Mutating a helical minibinder against a WXG100 family protein

The starting design was a 76-residue minibinder that laid two helices against a helical surface of its target, a WXG100 family type VII secretion target from Actinomycetes. All structures and binding effects described here were computed, and confirming them would take experiments.

Target sequence: MPTFENPAADADEVQAALRALAHATRSIDDPRQVYSVLGSLTSAIASLSQSLHQLAAFHDGEVKKGVWVAGDSRAGRVATYQVSWELHRAGEILRQVSESIASAHNAESRITYTHRDFPDLSEAPHRSAGQGLSL

Starting binder sequence: PPFLSDEDQDEMMERLFRLLRAYLDRRRARGPGPDDDDDDDDRTERIFDAFQEALELYASGNLNEDDFDEFMRLFQ

Folding the sequences together gives this model.
Amino acid sequence: MPTFENPAADADEVQAALRALAHATRSIDDPRQVYSVLGSLTSAIASLSQSLHQLAAFHDGEVKKGVWVAGDSRAGRVATYQVSWELHRAGEILRQVSESIASAHNAESRITYTHRDFPDLSEAPHRSAGQGLSL
Amino acid sequence: PPFLSDEDQDEMMERLFRLLRAYLDRRRARGPGPDDDDDDDDRTERIFDAFQEALELYASGNLNEDDFDEFMRLFQ
Repeated sequence: MPTFENPAADADEVQAALRALAHATRSIDDPRQVYSVLGSLTSAIASLSQSLHQLAAFHDGEVKKGVWVAGDSRAGRVATYQVSWELHRAGEILRQVSESIASAHNAESRITYTHRDFPDLSEAPHRSAGQGLSL
Repeated sequence: PPFLSDEDQDEMMERLFRLLRAYLDRRRARGPGPDDDDDDDDRTERIFDAFQEALELYASGNLNEDDFDEFMRLFQ
């Protein structure tokens, strides 16, 4: 259950959800599931990109304005800049990933599927709207 | 090339990160731009690559004014 207030707990839920998704997608047999998953992942990756930029912002020059103070050594400043740089860069990479998934999501919407399994081995007419649910 | 003092190098890195943060904020807030898509992604990658080099120079104490001026041009 997302907390919206506890980022560590919410990150744990993301980790669990992604593991579950990796297992569940091994058994997709309905193209509507593919379309739904691609749409959800487009939005999820965009949200993750935003979160990485926000985590990076904690380390930017603004980190020194709260109760916590980073050490004043050069090595500590290098580490702070390194984390911020890596997280900002990762956030931009995720934006491109989200765009690629969105393109796949759009292309998926253009595929017409036909229902092929019948008890009598005979074909039945199939309409493009609404997918057959034979299993 | 003349090396900057530790304090000057610290200030230069702070300025570069402030510019990076402002650049990324503008990318996120900007609506669709007809002429910026591929050029924006290429420029963003160049900025991140330059920051990696700047950080390496800073970590070794070798960030100089010529390097800083070169990095500043990426934000023009």

On the binder's first helix, M13, F17, L20 and L24 covered a patch around target Y81, W85 and H88. From the second helix, F48, F51 and Q52 gathered around target W85, while L55 and Y58 met target Y81. Salt bridges bordered this core, joining binder D6, D10, R21 and R27 to target R74, R77, D60 and E92, respectively. Each variant was made from the best design so far, the incumbent, and compared with it.

A59E was flagged as a possible neutral change in predicted affinity. The glutamate rested against target V78 as the alanine had, and its charge found no partner. The starting design remained the incumbent.

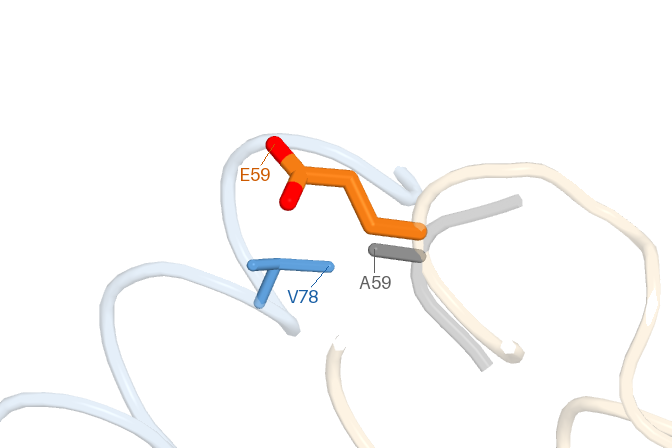
A59E beside target V78, with the old side chain in gray, the new one in orange and the target in blue. Throughout, dashed lines are the polar contacts of just the one model drawn; the description keeps to bonds found in a majority of the models.

Against the incumbent, A59Q/G61D tied on predicted affinity. Glutamine kept the contact with target V78, and the aspartate in the binder's loop formed a salt bridge with target R74, which glycine had only grazed. Exposed ion pairs often gain little over contact with water, which may explain the tie. Neither mutation was kept.

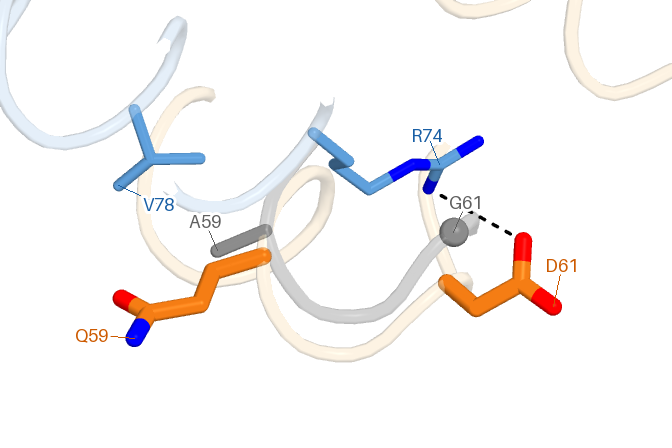
A59Q/G61D with target R74 and V78.

For R21F/F48K, the computed call was worse. F21 gave up salt bridges to target D60 and E62 and lay against target H88. Binder F48 had spanned target W85, H88, R89 and E92, whereas lysine reached only W85. Either mutation could have caused the loss, and both were discarded.

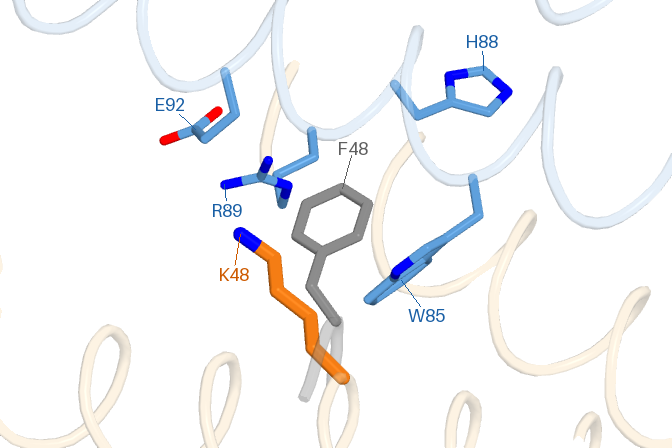
F48K with target W85, H88, R89 and E92.

With F48L, the binder's modelled hold on the target was unchanged. Leucine kept the backbone hydrogen bond with target W85 and the packing against R89 and E92, though it no longer packed against the rings of W85 and H88. A smaller hydrophobic residue apparently sufficed, but F48 stayed.

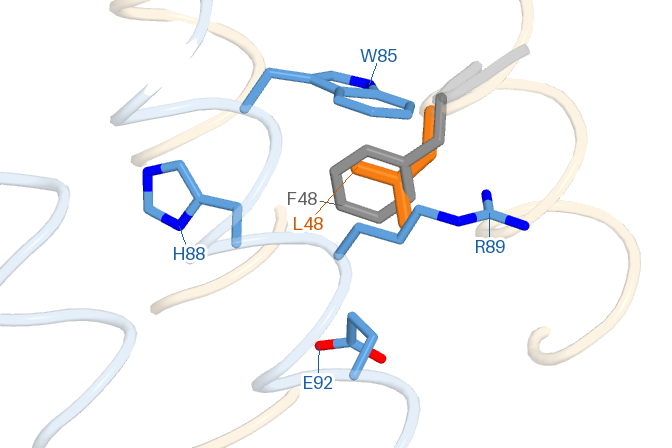
F48L with target W85, H88, R89 and E92.

D6Q was flagged as probably making no difference to predicted affinity. A hydrogen bond replaced the salt bridge to target R74, suggesting that a neutral polar group served about as well as a charge. D6 was retained.

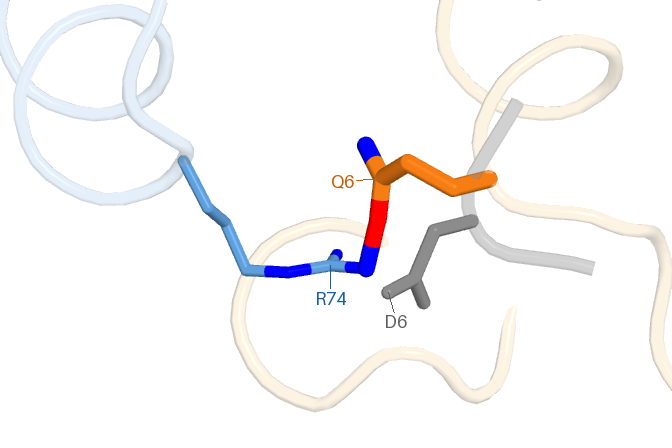
D6Q with target R74.

Against the incumbent, F17H won on predicted affinity. Phenylalanine had lain against target Y81, S84 and W85. Histidine kept the Y81 contact, added packing against target D60, and hydrogen bonded to both D60 and S84. This partly polar site seemed to prefer a ring that could also pair with nearby oxygen atoms. A salt bridge also appeared between binder E45 and target R89. The variant became the incumbent.

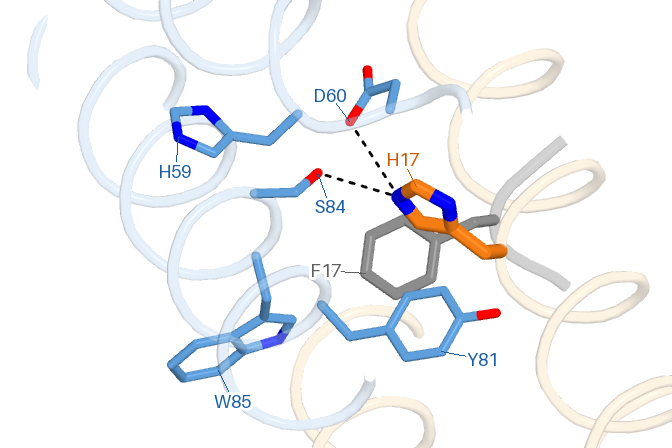
F17H with target H59, D60, Y81, S84 and W85.

The prediction for R27Y was weaker binding. Arginine had formed a salt bridge with target E92 while sitting near the like charge of target R95. Tyrosine lost that bridge, but leaned on both residues and hydrogen bonded to R95. These contacts alone did not explain the decline, and the mutation was dropped.

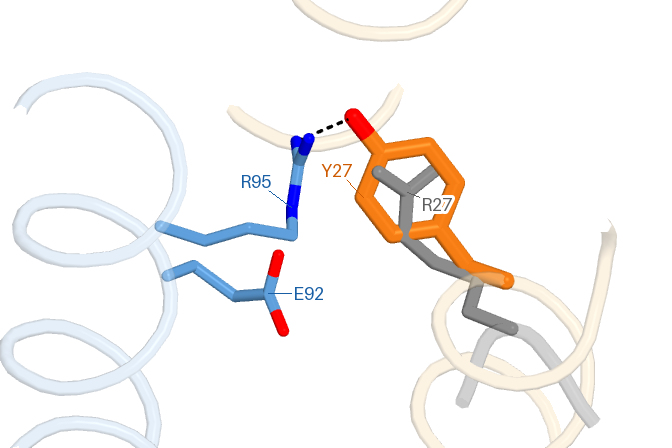
R27Y with target E92 and R95.

With F48M, the expected grip stayed about the same. Methionine preserved the backbone hydrogen bond and the packing against target W85, H88 and R89, but missed E92. Like leucine, it appeared to be an adequate hydrophobic substitute, and the incumbent stood.

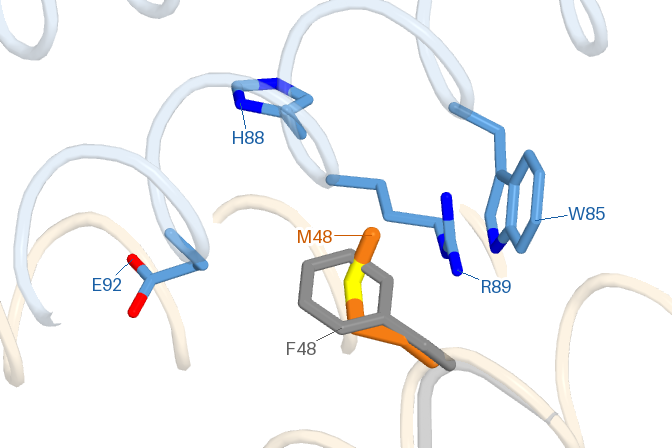
F48M with target W85, H88, R89 and E92.

L20F/Q52R was flagged as a predicted gain in affinity. In the incumbent, L20 had no lasting contact with the target, whereas F20 reached from the first helix to target W85 and H88. On the second helix, R52 lay against target W85 as glutamine had. The added aromatic packing was a plausible cause, but neither mutation was tested alone, so the credit belonged to the pair. Both were carried forward with F17H.

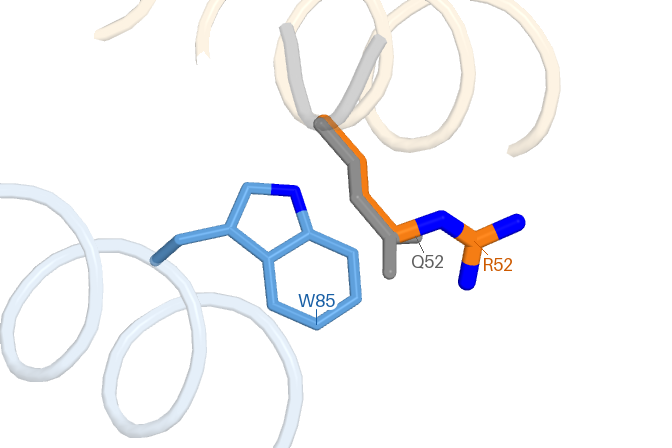
Q52R with target W85.

Against the new incumbent, R28Y tied on computed affinity. Tyrosine kept the contact with target H53 and added packing and a hydrogen bond to target E92. Elsewhere, binder H17 lost its hydrogen bond to target S84, binder F20 its contact with target H88, and binder R27 its salt bridge to target E92. Gains and losses may have cancelled, and R28 stayed.

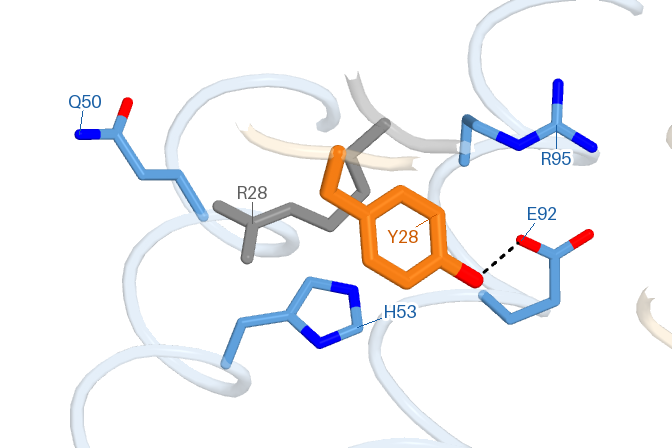
R28Y with target Q50, H53, E92 and R95.

For D10N, the computed call was no difference. Asparagine touched target R77 without the aspartate's salt bridge. As at binder position 6, the charge seemed dispensable, but the mutation was not adopted.

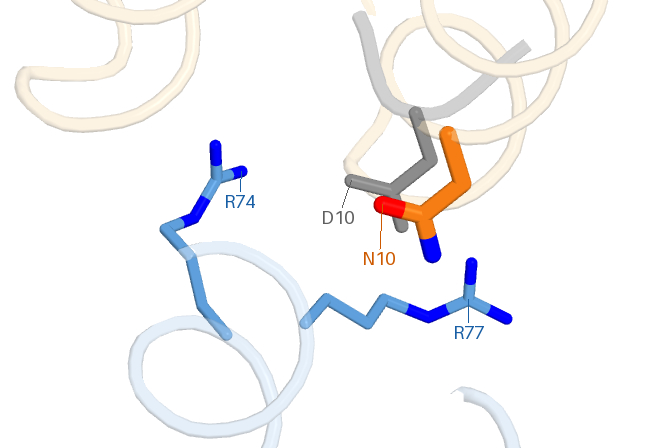
D10N with target R74 and R77.

With Y58K, the predicted hold loosened greatly. On the second helix, tyrosine had nestled against target R74, V78 and Y81 and made a backbone hydrogen bond with R74. Lysine lost all of this and placed a positive charge near target R74 and R77. Lost packing and repulsion probably acted together, and the variant was rejected.

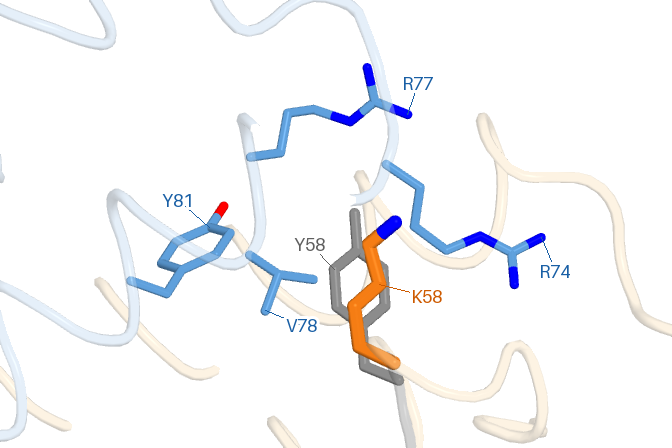
Y58K with target R74, R77, V78 and Y81.

F48E was flagged as a large predicted loss of affinity. Glutamate kept the backbone hydrogen bond and touched target W85 and R89, but no longer H88 or E92. Leucine and methionine had also shed contacts without penalty, so the likelier cause was the cost of burying a charge at a hydrophobic position. F48 was kept.

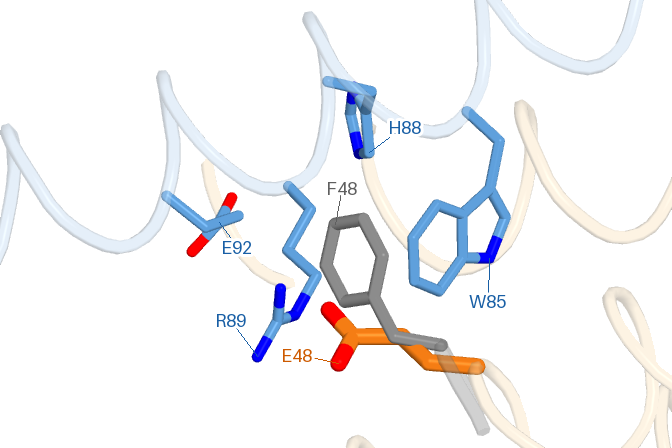
F48E with target W85, H88, R89 and E92.

Against the incumbent, R27E came out level in modelled affinity. Glutamate made no persistent target contact, removing both the salt bridge to target E92 and the like-charge pairing with target R95. The bridge therefore seemed inessential, and its loss was an unlikely sole explanation for the earlier R27Y result. The incumbent stood.

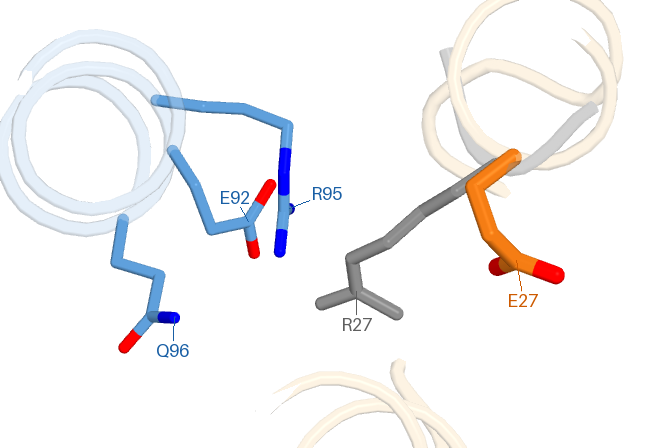
R27E with target E92, R95 and Q96.

For R21V, the computed call was better. In the incumbent, this first-helix arginine lay against target D60 and hydrogen bonded to its backbone, without the salt bridges of the starting design. Valine kept only the packing. The contacts did not explain the gain, although a short side chain may cost less to immobilize than a long, flexible one. R21V joined the incumbent.

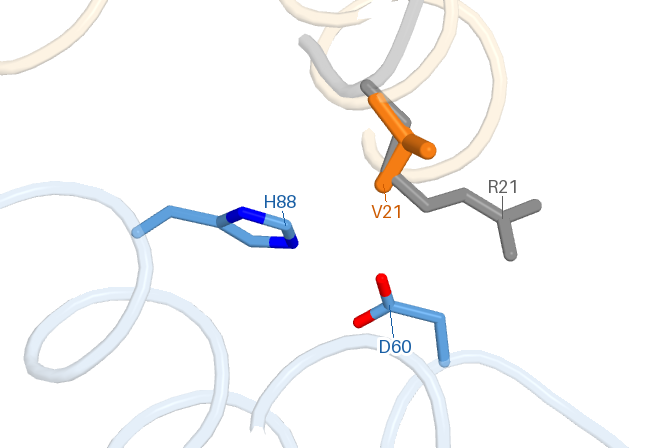
R21V with target D60 and H88.

With R27Y/F51Y, the predicted hold was essentially unchanged. Y27 again traded the salt bridge for packing against target E92 and R95 and a hydrogen bond to R95. Binder Y51 stayed against target W85 but lost target Y81. R27Y alone had fared worse in an earlier incumbent, so the difference could have come from F51Y or from the mutations adopted since. The pair was not kept.

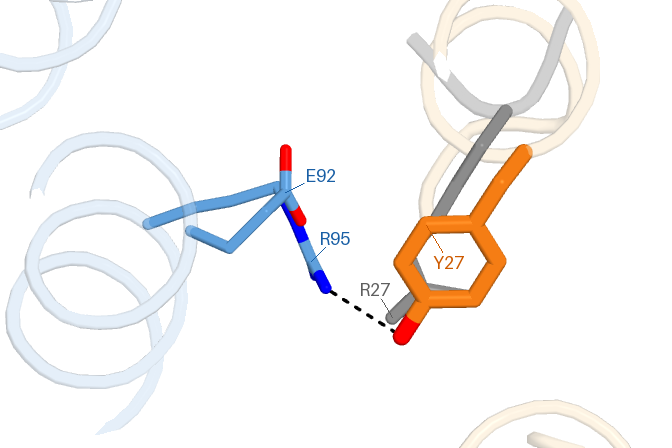
R27Y with target E92 and R95.

The best design overall carried F17H/L20F/R21V/Q52R and was predicted to bind far better than the starting design.

Final binder sequence: PPFLSDEDQDEMMERLHRLFVAYLDRRRARGPGPDDDDDDDDRTERIFDAFREALELYASGNLNEDDFDEFMRLFQ

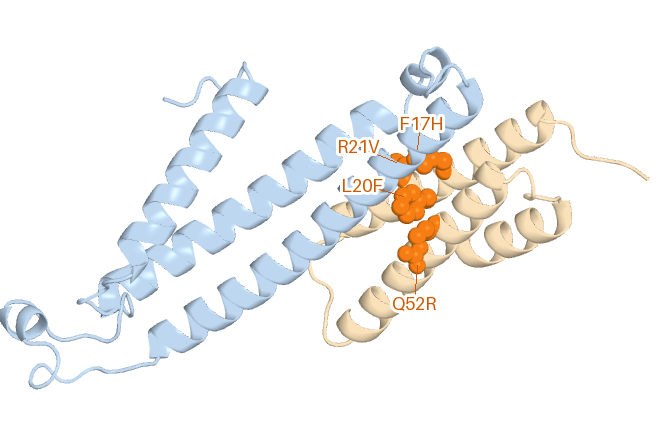
The final complex, with the target in pale blue, the binder in pale orange and the side chains that differ from the start as orange spheres.

Taken together, the predictions favored a binder that covered target V78, Y81, W85 and H88 with aromatic and hydrophobic side chains. Binder positions 48 and 58 were the most sensitive of those tested: 48 accepted phenylalanine, leucine or methionine, and 58 strongly preferred tyrosine to lysine. The predictions also favored histidine at 17, hydrogen bonding to target D60 and S84, a compact valine at 21, and phenylalanine at 20 together with arginine at 52 beside target W85. Adding or removing peripheral salt bridges generally mattered little. The changes to avoid were glutamate at 48, lysine at 58 beside the target's arginines and, less severely, the R21F/F48K pair and tyrosine at 27 on its own.